# Nanobody design against a Pseudomonadota glucose/sorbosone dehydrogenase domain-containing protein

The target is a glucose/sorbosone dehydrogenase domain-containing protein from Pseudomonadota.

Target sequence: MTTATDSKQTISDLNNLIEIDVATGATREFASGLRNPVGLDWEPGTGALWAVVNERDELGSDLVPDYLTSVRRGAFYGWPYSYYGQHVDTRVSRQKPELVARAVSPDFALGAHVAPLGLAFNNSTVAGFAEGAFVGLHGSWNRRPLNGYEVVFVPFTDGRPSGPIRVVLSGFVDAEGNARGRPVGVSLDGRGGLLVADDVGNSVWRVTTAHNLADSVPIMAEEQLNE

Starting nanobody (both chains are numbered sequentially as shown): QVQLQESGGGSVQAGGSLRLSCVASGSIFRIIEMDWYRQAPGKQRELVAGIFGRGNIDYGDFVKGRFTISRDNAKNTVYLQMDSLKPEDTAVYYCAALAMLSINELKDYWGHGTQVTVSS

This is the structural model for those sequences.
Amino acid sequence: MTTATDSKQTISDLNNLIEIDVATGATREFASGLRNPVGLDWEPGTGALWAVVNERDELGSDLVPDYLTSVRRGAFYGWPYSYYGQHVDTRVSRQKPELVARAVSPDFALGAHVAPLGLAFNNSTVAGFAEGAFVGLHGSWNRRPLNGYEVVFVPFTDGRPSGPIRVVLSGFVDAEGNARGRPVGVSLDGRGGLLVADDVGNSVWRVTTAHNLADSVPIMAEEQLNE
Amino acid sequence: QVQLQESGGGSVQAGGSLRLSCVASGSIFRIIEMDWYRQAPGKQRELVAGIFGRGNIDYGDFVKGRFTISRDNAKNTVYLQMDSLKPEDTAVYYCAALAMLSINELKDYWGHGTQVTVSS
Repeated sequence: MTTATDSKQTISDLNNLIEIDVATGATREFASGLRNPVGLDWEPGTGALWAVVNERDELGSDLVPDYLTSVRRGAFYGWPYSYYGQHVDTRVSRQKPELVARAVSPDFALGAHVAPLGLAFNNSTVAGFAEGAFVGLHGSWNRRPLNGYEVVFVPFTDGRPSGPIRVVLSGFVDAEGNARGRPVGVSLDGRGGLLVADDVGNSVWRVTTAHNLADSVPIMAEEQLNE
Repeated sequence: QVQLQESGGGSVQAGGSLRLSCVASGSIFRIIEMDWYRQAPGKQRELVAGIFGRGNIDYGDFVKGRFTISRDNAKNTVYLQMDSLKPEDTAVYYCAALAMLSINELKDYWGHGTQVTVSS
């Protein structure tokens, strides 16, 4: 007998994740307190839902870490009252200390202002990378030096982050500090490659091993992206 | 600029009822939370009820089931139905909102307050 979860989908709703029963259209909150969760994917070994989350600005160049986290049904991740777990944001005048005490700490800090948009788990198809997650980092606008502007890999062991970030695709910022591309979405192509959407560069990149952008050839013409 | 406008205050006898309303207007991207607070003379402002997220509700301990908060998201309006009123409920009642003006801008807003007076 199929369960209710067979008919359900989870989508980002700016500050939470909601679950939709596609048969009925009914919605309910899956998780909350996630400031701008964007990329979602399921970890292939455990089936757990993971998200990349863009945190708040204007607490300085080193706060607040954007993050990658597993998402548990019914969990609260702190926004707007706290960040990265239970670190209180004192700029919010209506404090919720009992709610903040229940805030879940994220699993993996990606860095402040890196703006993660894309998330794709490697399901053993991109051979240069083991178990883990590819993350598209759209990049900072509000710090120096600029942060992000890369595709990175977060290694996993037994369904959990297990080591430092590896750079997968770089070169989106030139020697003068100007962005010539910004990663957005990432997905596996099922043929041993990772596809990377690049909104500023109006391109799609295909990556099989770690590369600087200058060493790669986009697979989609700029004219087709501008349509 | 967000503005909050309370209405529905007034005077009632103990045991009576009032329904407060608060309308949020202005350039609002999203309302995160809408609350009612109250402040009696010489006392600190205290939470009466708040509604946030997808309908999570907090009530102050003194409410004890006598008040009900509800929301009309289409009208950016929050309501407070106050039943079984006691003289101790006499206070200025303030609407408050935690609102996004844009994806990056989150601010607190307060109404001017509406007087509720419960005579014995």

All structures and binding effects described here are computed predictions, not measurements.

## 1. L98E

Relative to the starting design, which is the first parent, L98E in CDR3 is predicted to make the nanobody a poorer binder. The substitution exchanges a hydrophobic side chain for a negatively charged one. Neither the parent nor the variant has a reliable placement on the target, so no particular contact can explain the result. Leu98 stays.

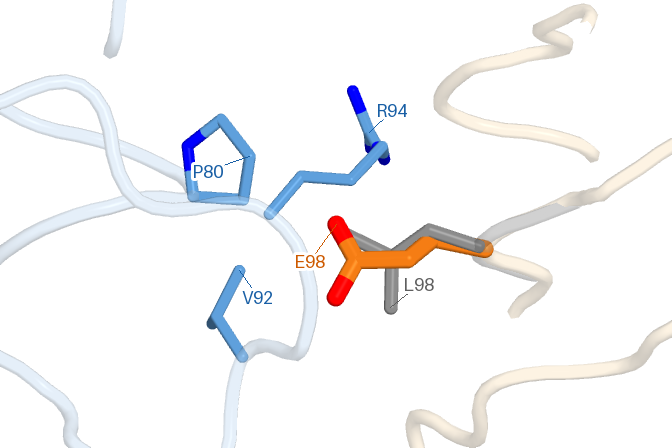
L98E near target Pro80, Val92 and Arg94, with the old binder laid onto the new pose, the old side chain in gray, the new one in orange and target residues in blue. Throughout, dashed lines are the polar contacts of just the one model drawn; the text follows the consensus of the predictions, so the two can differ.

## 2. L98V

L98V, at the same position, is expected to weaken the complex with the target. Valine keeps the hydrophobic character of leucine, but it is one carbon shorter and branches closer to the backbone. The binding mode remains uncertain, so the result only suggests that being nonpolar is not enough here. The parent is unchanged.

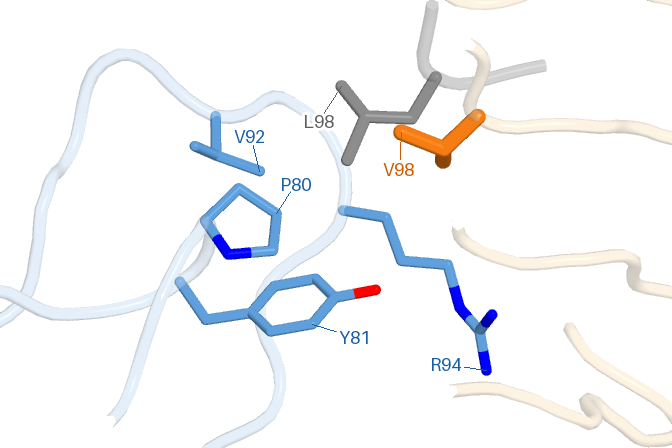
L98V with target Pro80, Tyr81, Val92 and Arg94.

## 3. F52G

With F52G in CDR2, the nanobody is predicted to bind worse than the parent. Glycine removes the whole aromatic side chain and gives the backbone more freedom. Either could be costly, but neither design settles into a dependable pose that would show why. The substitution is dropped.

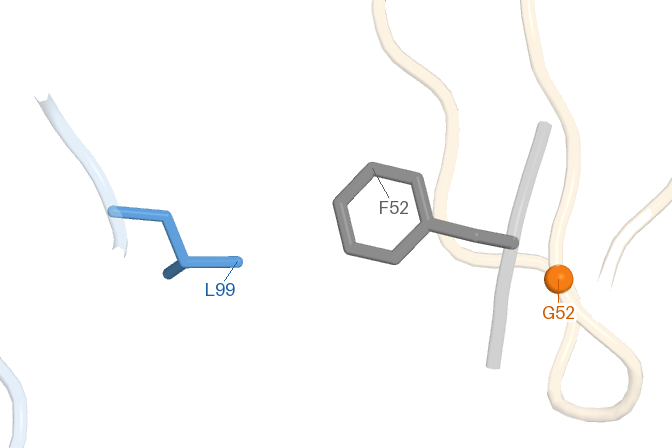
F52G beside target Leu99.

## 4. F52V

In the prediction, F52V probably boosts affinity for the target. Where the Phe52 parent has no well-defined binding mode, the variant does, with binder Val52 resting against target Tyr81 and Leu99.

These two residues offer a nonpolar surface. Taken with the glycine result, this suggests that the site suits a compact hydrophobic group: glycine has nothing to put against it, and phenylalanine may be too bulky to fit well. The F52V variant becomes the parent.

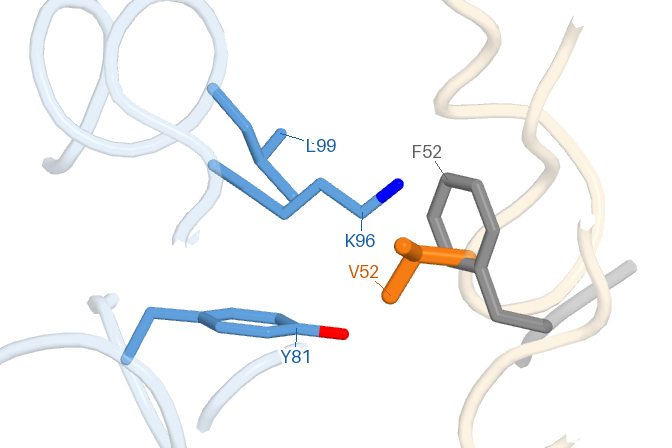
F52V with target Tyr81, Lys96 and Leu99.

## 5. L98D

With L98D in CDR3, the binder is predicted to underperform the parent by a wide margin. In the parent, binder Leu98 lies against the ring of target Tyr81. With aspartate there, the nanobody can no longer be placed with confidence.

A short, charged side chain is a poor substitute in a hydrophobic contact, and burying a carboxylate means stripping away its water. Since glutamate and valine also fare worse in the predictions, the position seems to need both the reach and the nonpolar surface of leucine. Leu98 is retained.

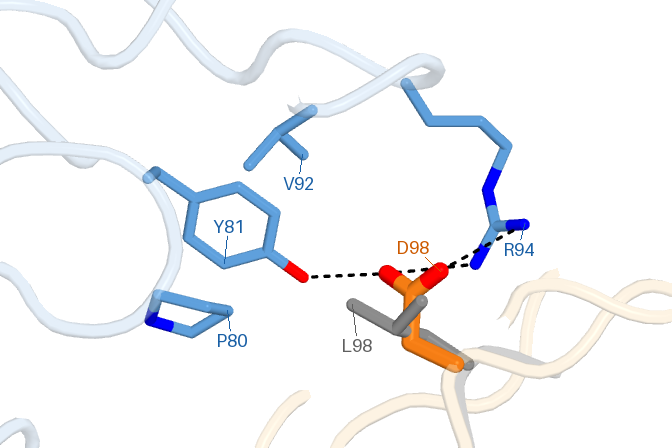
L98D with target Pro80, Tyr81, Val92 and Arg94.

## 6. R30S and G55S

With R30S in CDR1 and G55S in CDR2 together, interaction with the target is predicted to be strongly favoured. Binder Arg30 forms a salt bridge with target Asp13, hydrogen-bonds to that residue's backbone and to Asn15, and leans on Asp13 and Leu14. Ser30 keeps only the hydrogen bond to Asn15. At position 55, glycine has no lasting contact, whereas serine hydrogen-bonds to target Glu29.

Neighbouring binder residues gain contacts too. Ile32 now sits against target Asn15, and Arg54 hydrogen-bonds to target Thr27 and, through its own backbone, to Glu29. One reading is that the two loops seat better, more than repaying the lost salt bridge. Neither substitution is tested alone, so the gain belongs to the pair, and both are carried forward.

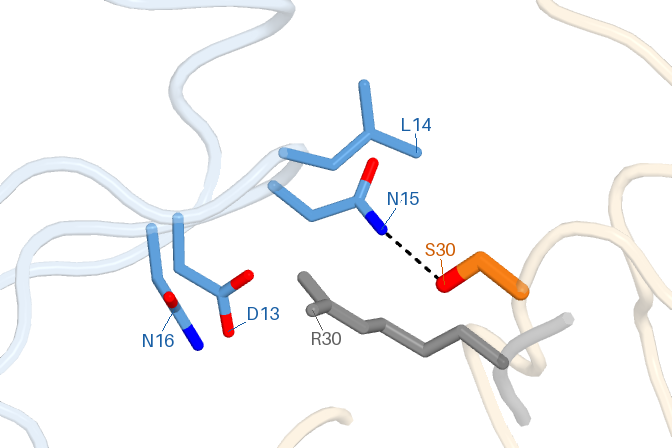
R30S with target Asp13, Leu14, Asn15 and Asn16.

## 7. S55Y

Relative to the new parent, S55Y in CDR2 is predicted to make the nanobody a much poorer binder. The hydrogen bond from binder Ser55 to target Glu29 disappears, and the tyrosine simply lies against the glutamate.

Tyrosine also has a hydroxyl, but carries it much farther from the backbone. The likely lesson is that Glu29, on a strand of the target, is better served by a small, well-placed polar group than by a large ring. Ser55 stays.

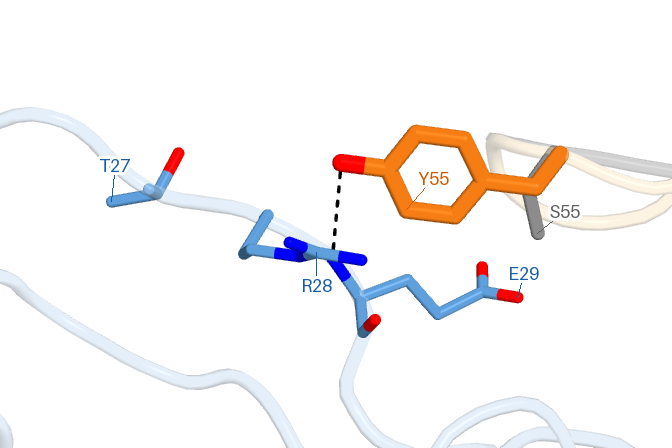
S55Y with target Thr27, Arg28 and Glu29.

## 8. N104D

N104D in CDR3 is expected to leave the strength of the complex about unchanged. Binder Asn104 hydrogen-bonds to both Arg35 and Asp57 of the target. Aspartate forms a salt bridge with Arg35, but also brings its negative charge close to that of Asp57.

The attraction and repulsion plausibly cancel. A neutral amide can donate and accept hydrogen bonds, which suits a site with opposite charges side by side. The parent keeps Asn104.

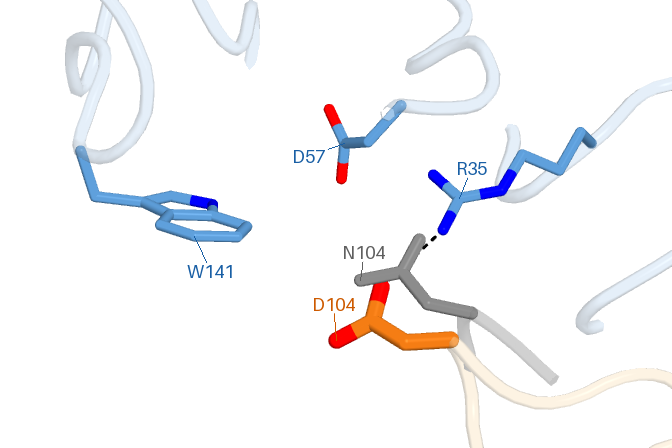
N104D with target Arg35, Asp57 and Trp141.

## 9. G53R and N56D

With G53R and N56D, both in CDR2, the nanobody is expected to bind far worse than the parent. Binder Gly53 only grazes target Glu29, and the much longer arginine brushes Asp13, Asn15, Asn16 and Glu29 without forming a firm interaction. At position 56, aspartate keeps the contact with target Leu99 and gains a salt bridge to Arg102, but loses the hydrogen bond that asparagine makes to Ser32.

The losses extend further. Binder Ile32 leaves target Asn15, binder Asp35 loses its salt bridge to target Lys96, and binder Arg54 no longer hydrogen-bonds to target Thr27. This suggests a shift in fit that one new salt bridge cannot offset. The effects of the two substitutions cannot be separated, and neither is kept.

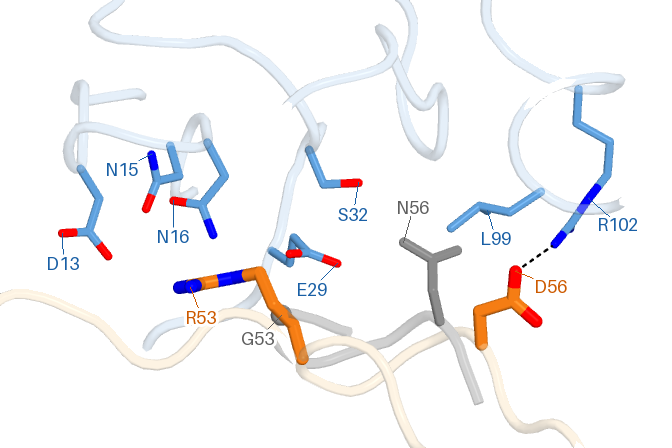
G53R and N56D with target Asp13, Asn15, Asn16, Glu29, Ser32, Leu99 and Arg102.

## 10. I103L

As modelled, I103L in CDR3 probably raises affinity for the target. Binder Ile103 hydrogen-bonds through its backbone to target Arg35 and also rests against that residue. Leucine keeps the backbone bond but loses the packing.

The contacts do not explain the gain. Moving the side-chain branch away from the backbone might let the loop sit more comfortably, but that is conjecture. The I103L variant becomes the parent.

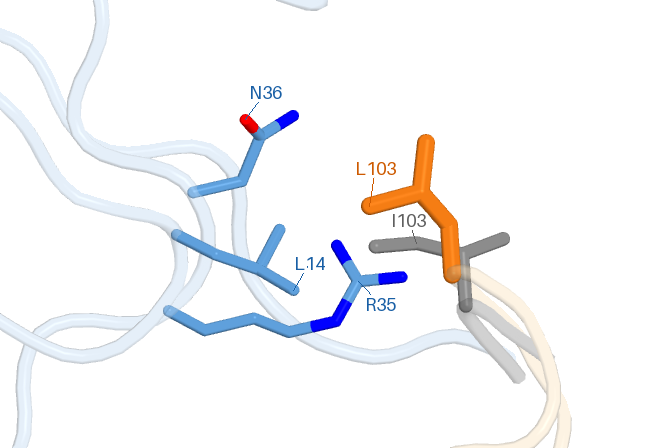
I103L with target Leu14, Arg35 and Asn36.

## 11. M100L

With M100L in CDR3, the binder is predicted to underperform the parent. Methionine and leucine both nestle against target Leu14 and Trp79, so the direct partners are the same. Elsewhere, binder Ile32 loses contact with Trp79, and binder Asp108 loses its hydrogen bond to target Ser93.

Methionine is unbranched and flexible. It may adapt to this hydrophobic patch in a way that leucine cannot without displacing other parts of the interface. Met100 is retained.

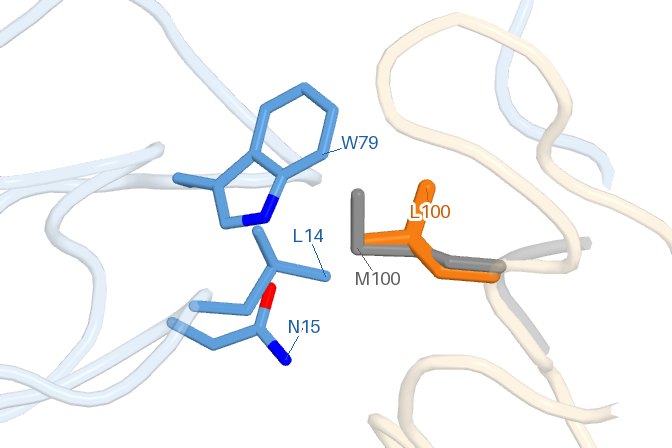
M100L with target Leu14, Asn15 and Trp79.

## 12. S55N

With S55N in CDR2, the computed interaction with the target is disfavoured. In the current parent, binder Ser55 hydrogen-bonds to target Glu29 through both its backbone and its side chain. Asparagine makes neither bond and has only a glancing contact. Binder Arg54 gains packing against target Thr27, while binder Ile32 loses its contact with target Trp79.

Asparagine and tyrosine can both donate hydrogen bonds, yet neither does so to Glu29. Serine's small size therefore seems to matter as well as its polarity. Ser55 stays.

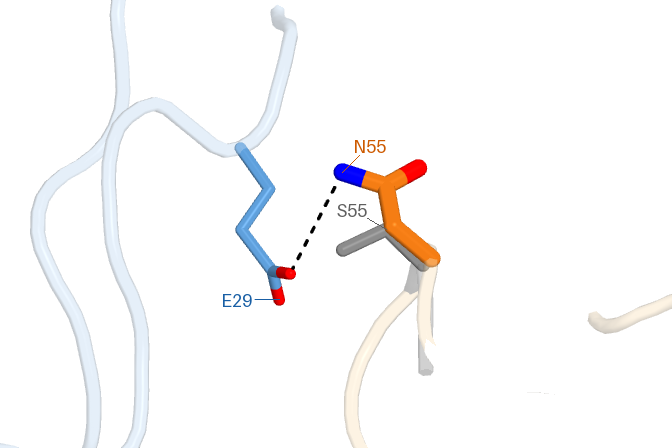
S55N beside target Glu29.

## 13. F29L

Relative to the parent, F29L in CDR1 is predicted to give a roughly equivalent binder. Both phenylalanine and leucine sit against target Leu14. Around target Trp79, binder Leu106 gains a contact and binder Ile32 loses one.

The Leu14 contact appears to need a hydrophobic partner but not specifically an aromatic one, and the changes at Trp79 may balance out. With no clear advantage to the substitution, the parent keeps Phe29.

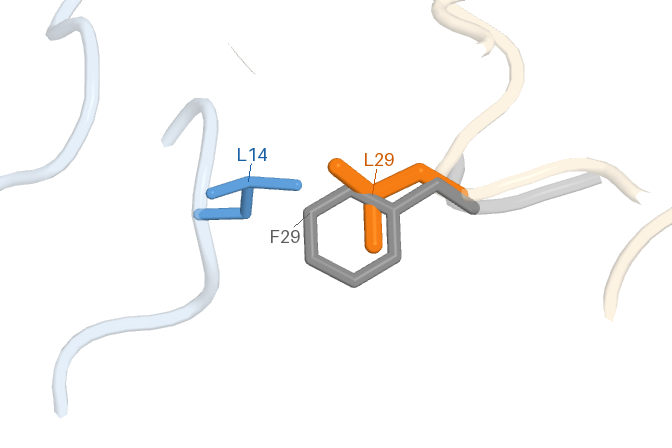
F29L beside target Leu14.

## 14. L98D

L98D, now made in the parent carrying R30S, F52V, G55S and I103L, is expected to weaken the complex greatly. As in variant 5, the contact between binder Leu98 and target Tyr81 gives way to an uncertain binding mode.

The improvements elsewhere do not compensate, which supports the inference that this hydrophobic contact helps hold the nanobody in position. Leu98 stays.

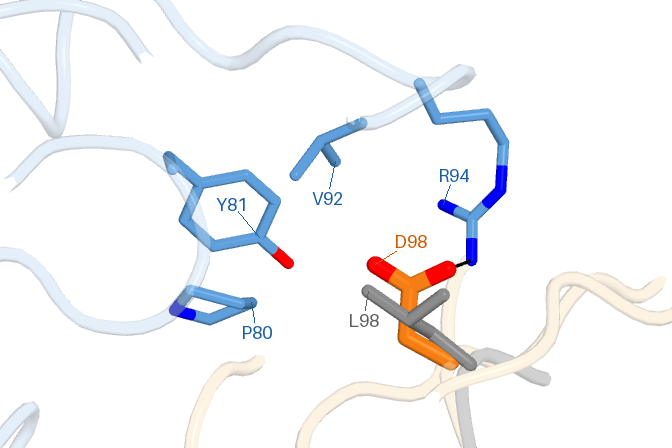
L98D in the later parent, with target Pro80, Tyr81, Val92 and Arg94.

## Best design

The best design is variant 10, which carries R30S, F52V, G55S and I103L. It is predicted to bind far better than the starting nanobody, with moderate confidence in the modelled interface.

Sequence: QVQLQESGGGSVQAGGSLRLSCVASGSIFSIIEMDWYRQAPGKQRELVAGIVGRSNIDYGDFVKGRFTISRDNAKNTVYLQMDSLKPEDTAVYYCAALAMLSLNELKDYWGHGTQVTVSS

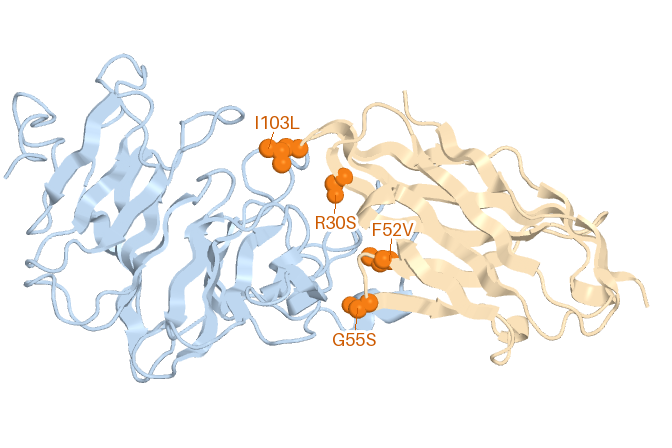
The whole final complex, with the target in pale blue, the binder in pale orange and the side chains that differ from the start as orange spheres.

## What the predictions favour for this target

The predictions favour well-fitted hydrophobic side chains on two patches of the target. At Tyr81 and Leu99, the binder does best with a compact valine at position 52 and leucine at 98. At Leu14, Trp79 and Pro80, it uses Phe29, Ile32, Met100 and Leu106. Methionine is preferred to leucine at 100, whereas position 29 accepts either phenylalanine or leucine.

Small, neutral polar residues suit several of the hydrogen-bonding sites. Binder Ser55 pairs with target Glu29, Ser30 with target Asn15, and Asn56 with target Ser32 and Arg102. Target Arg35 is held by binder Asn104, where aspartate brings no gain, and by the backbone at 103, where leucine is preferred to isoleucine.

Acidic residues face the target's basic loop. Binder Glu33 and Asp35 form salt bridges with both Arg94 and Lys96, Asp58 with Lys96, and Asp108 with Arg94. Binder Arg54 also hydrogen-bonds to target Thr27 and Glu29. None of these binder positions is varied, so their roles rest on the modelled structure alone.

The predictions argue against acidic or shorter side chains at 98, glycine or phenylalanine at 52, tyrosine or asparagine at 55, and the combination of Arg53 with Asp56. A salt bridge alone is no assurance of better predicted binding: the overall fit of the loops appears to count for more.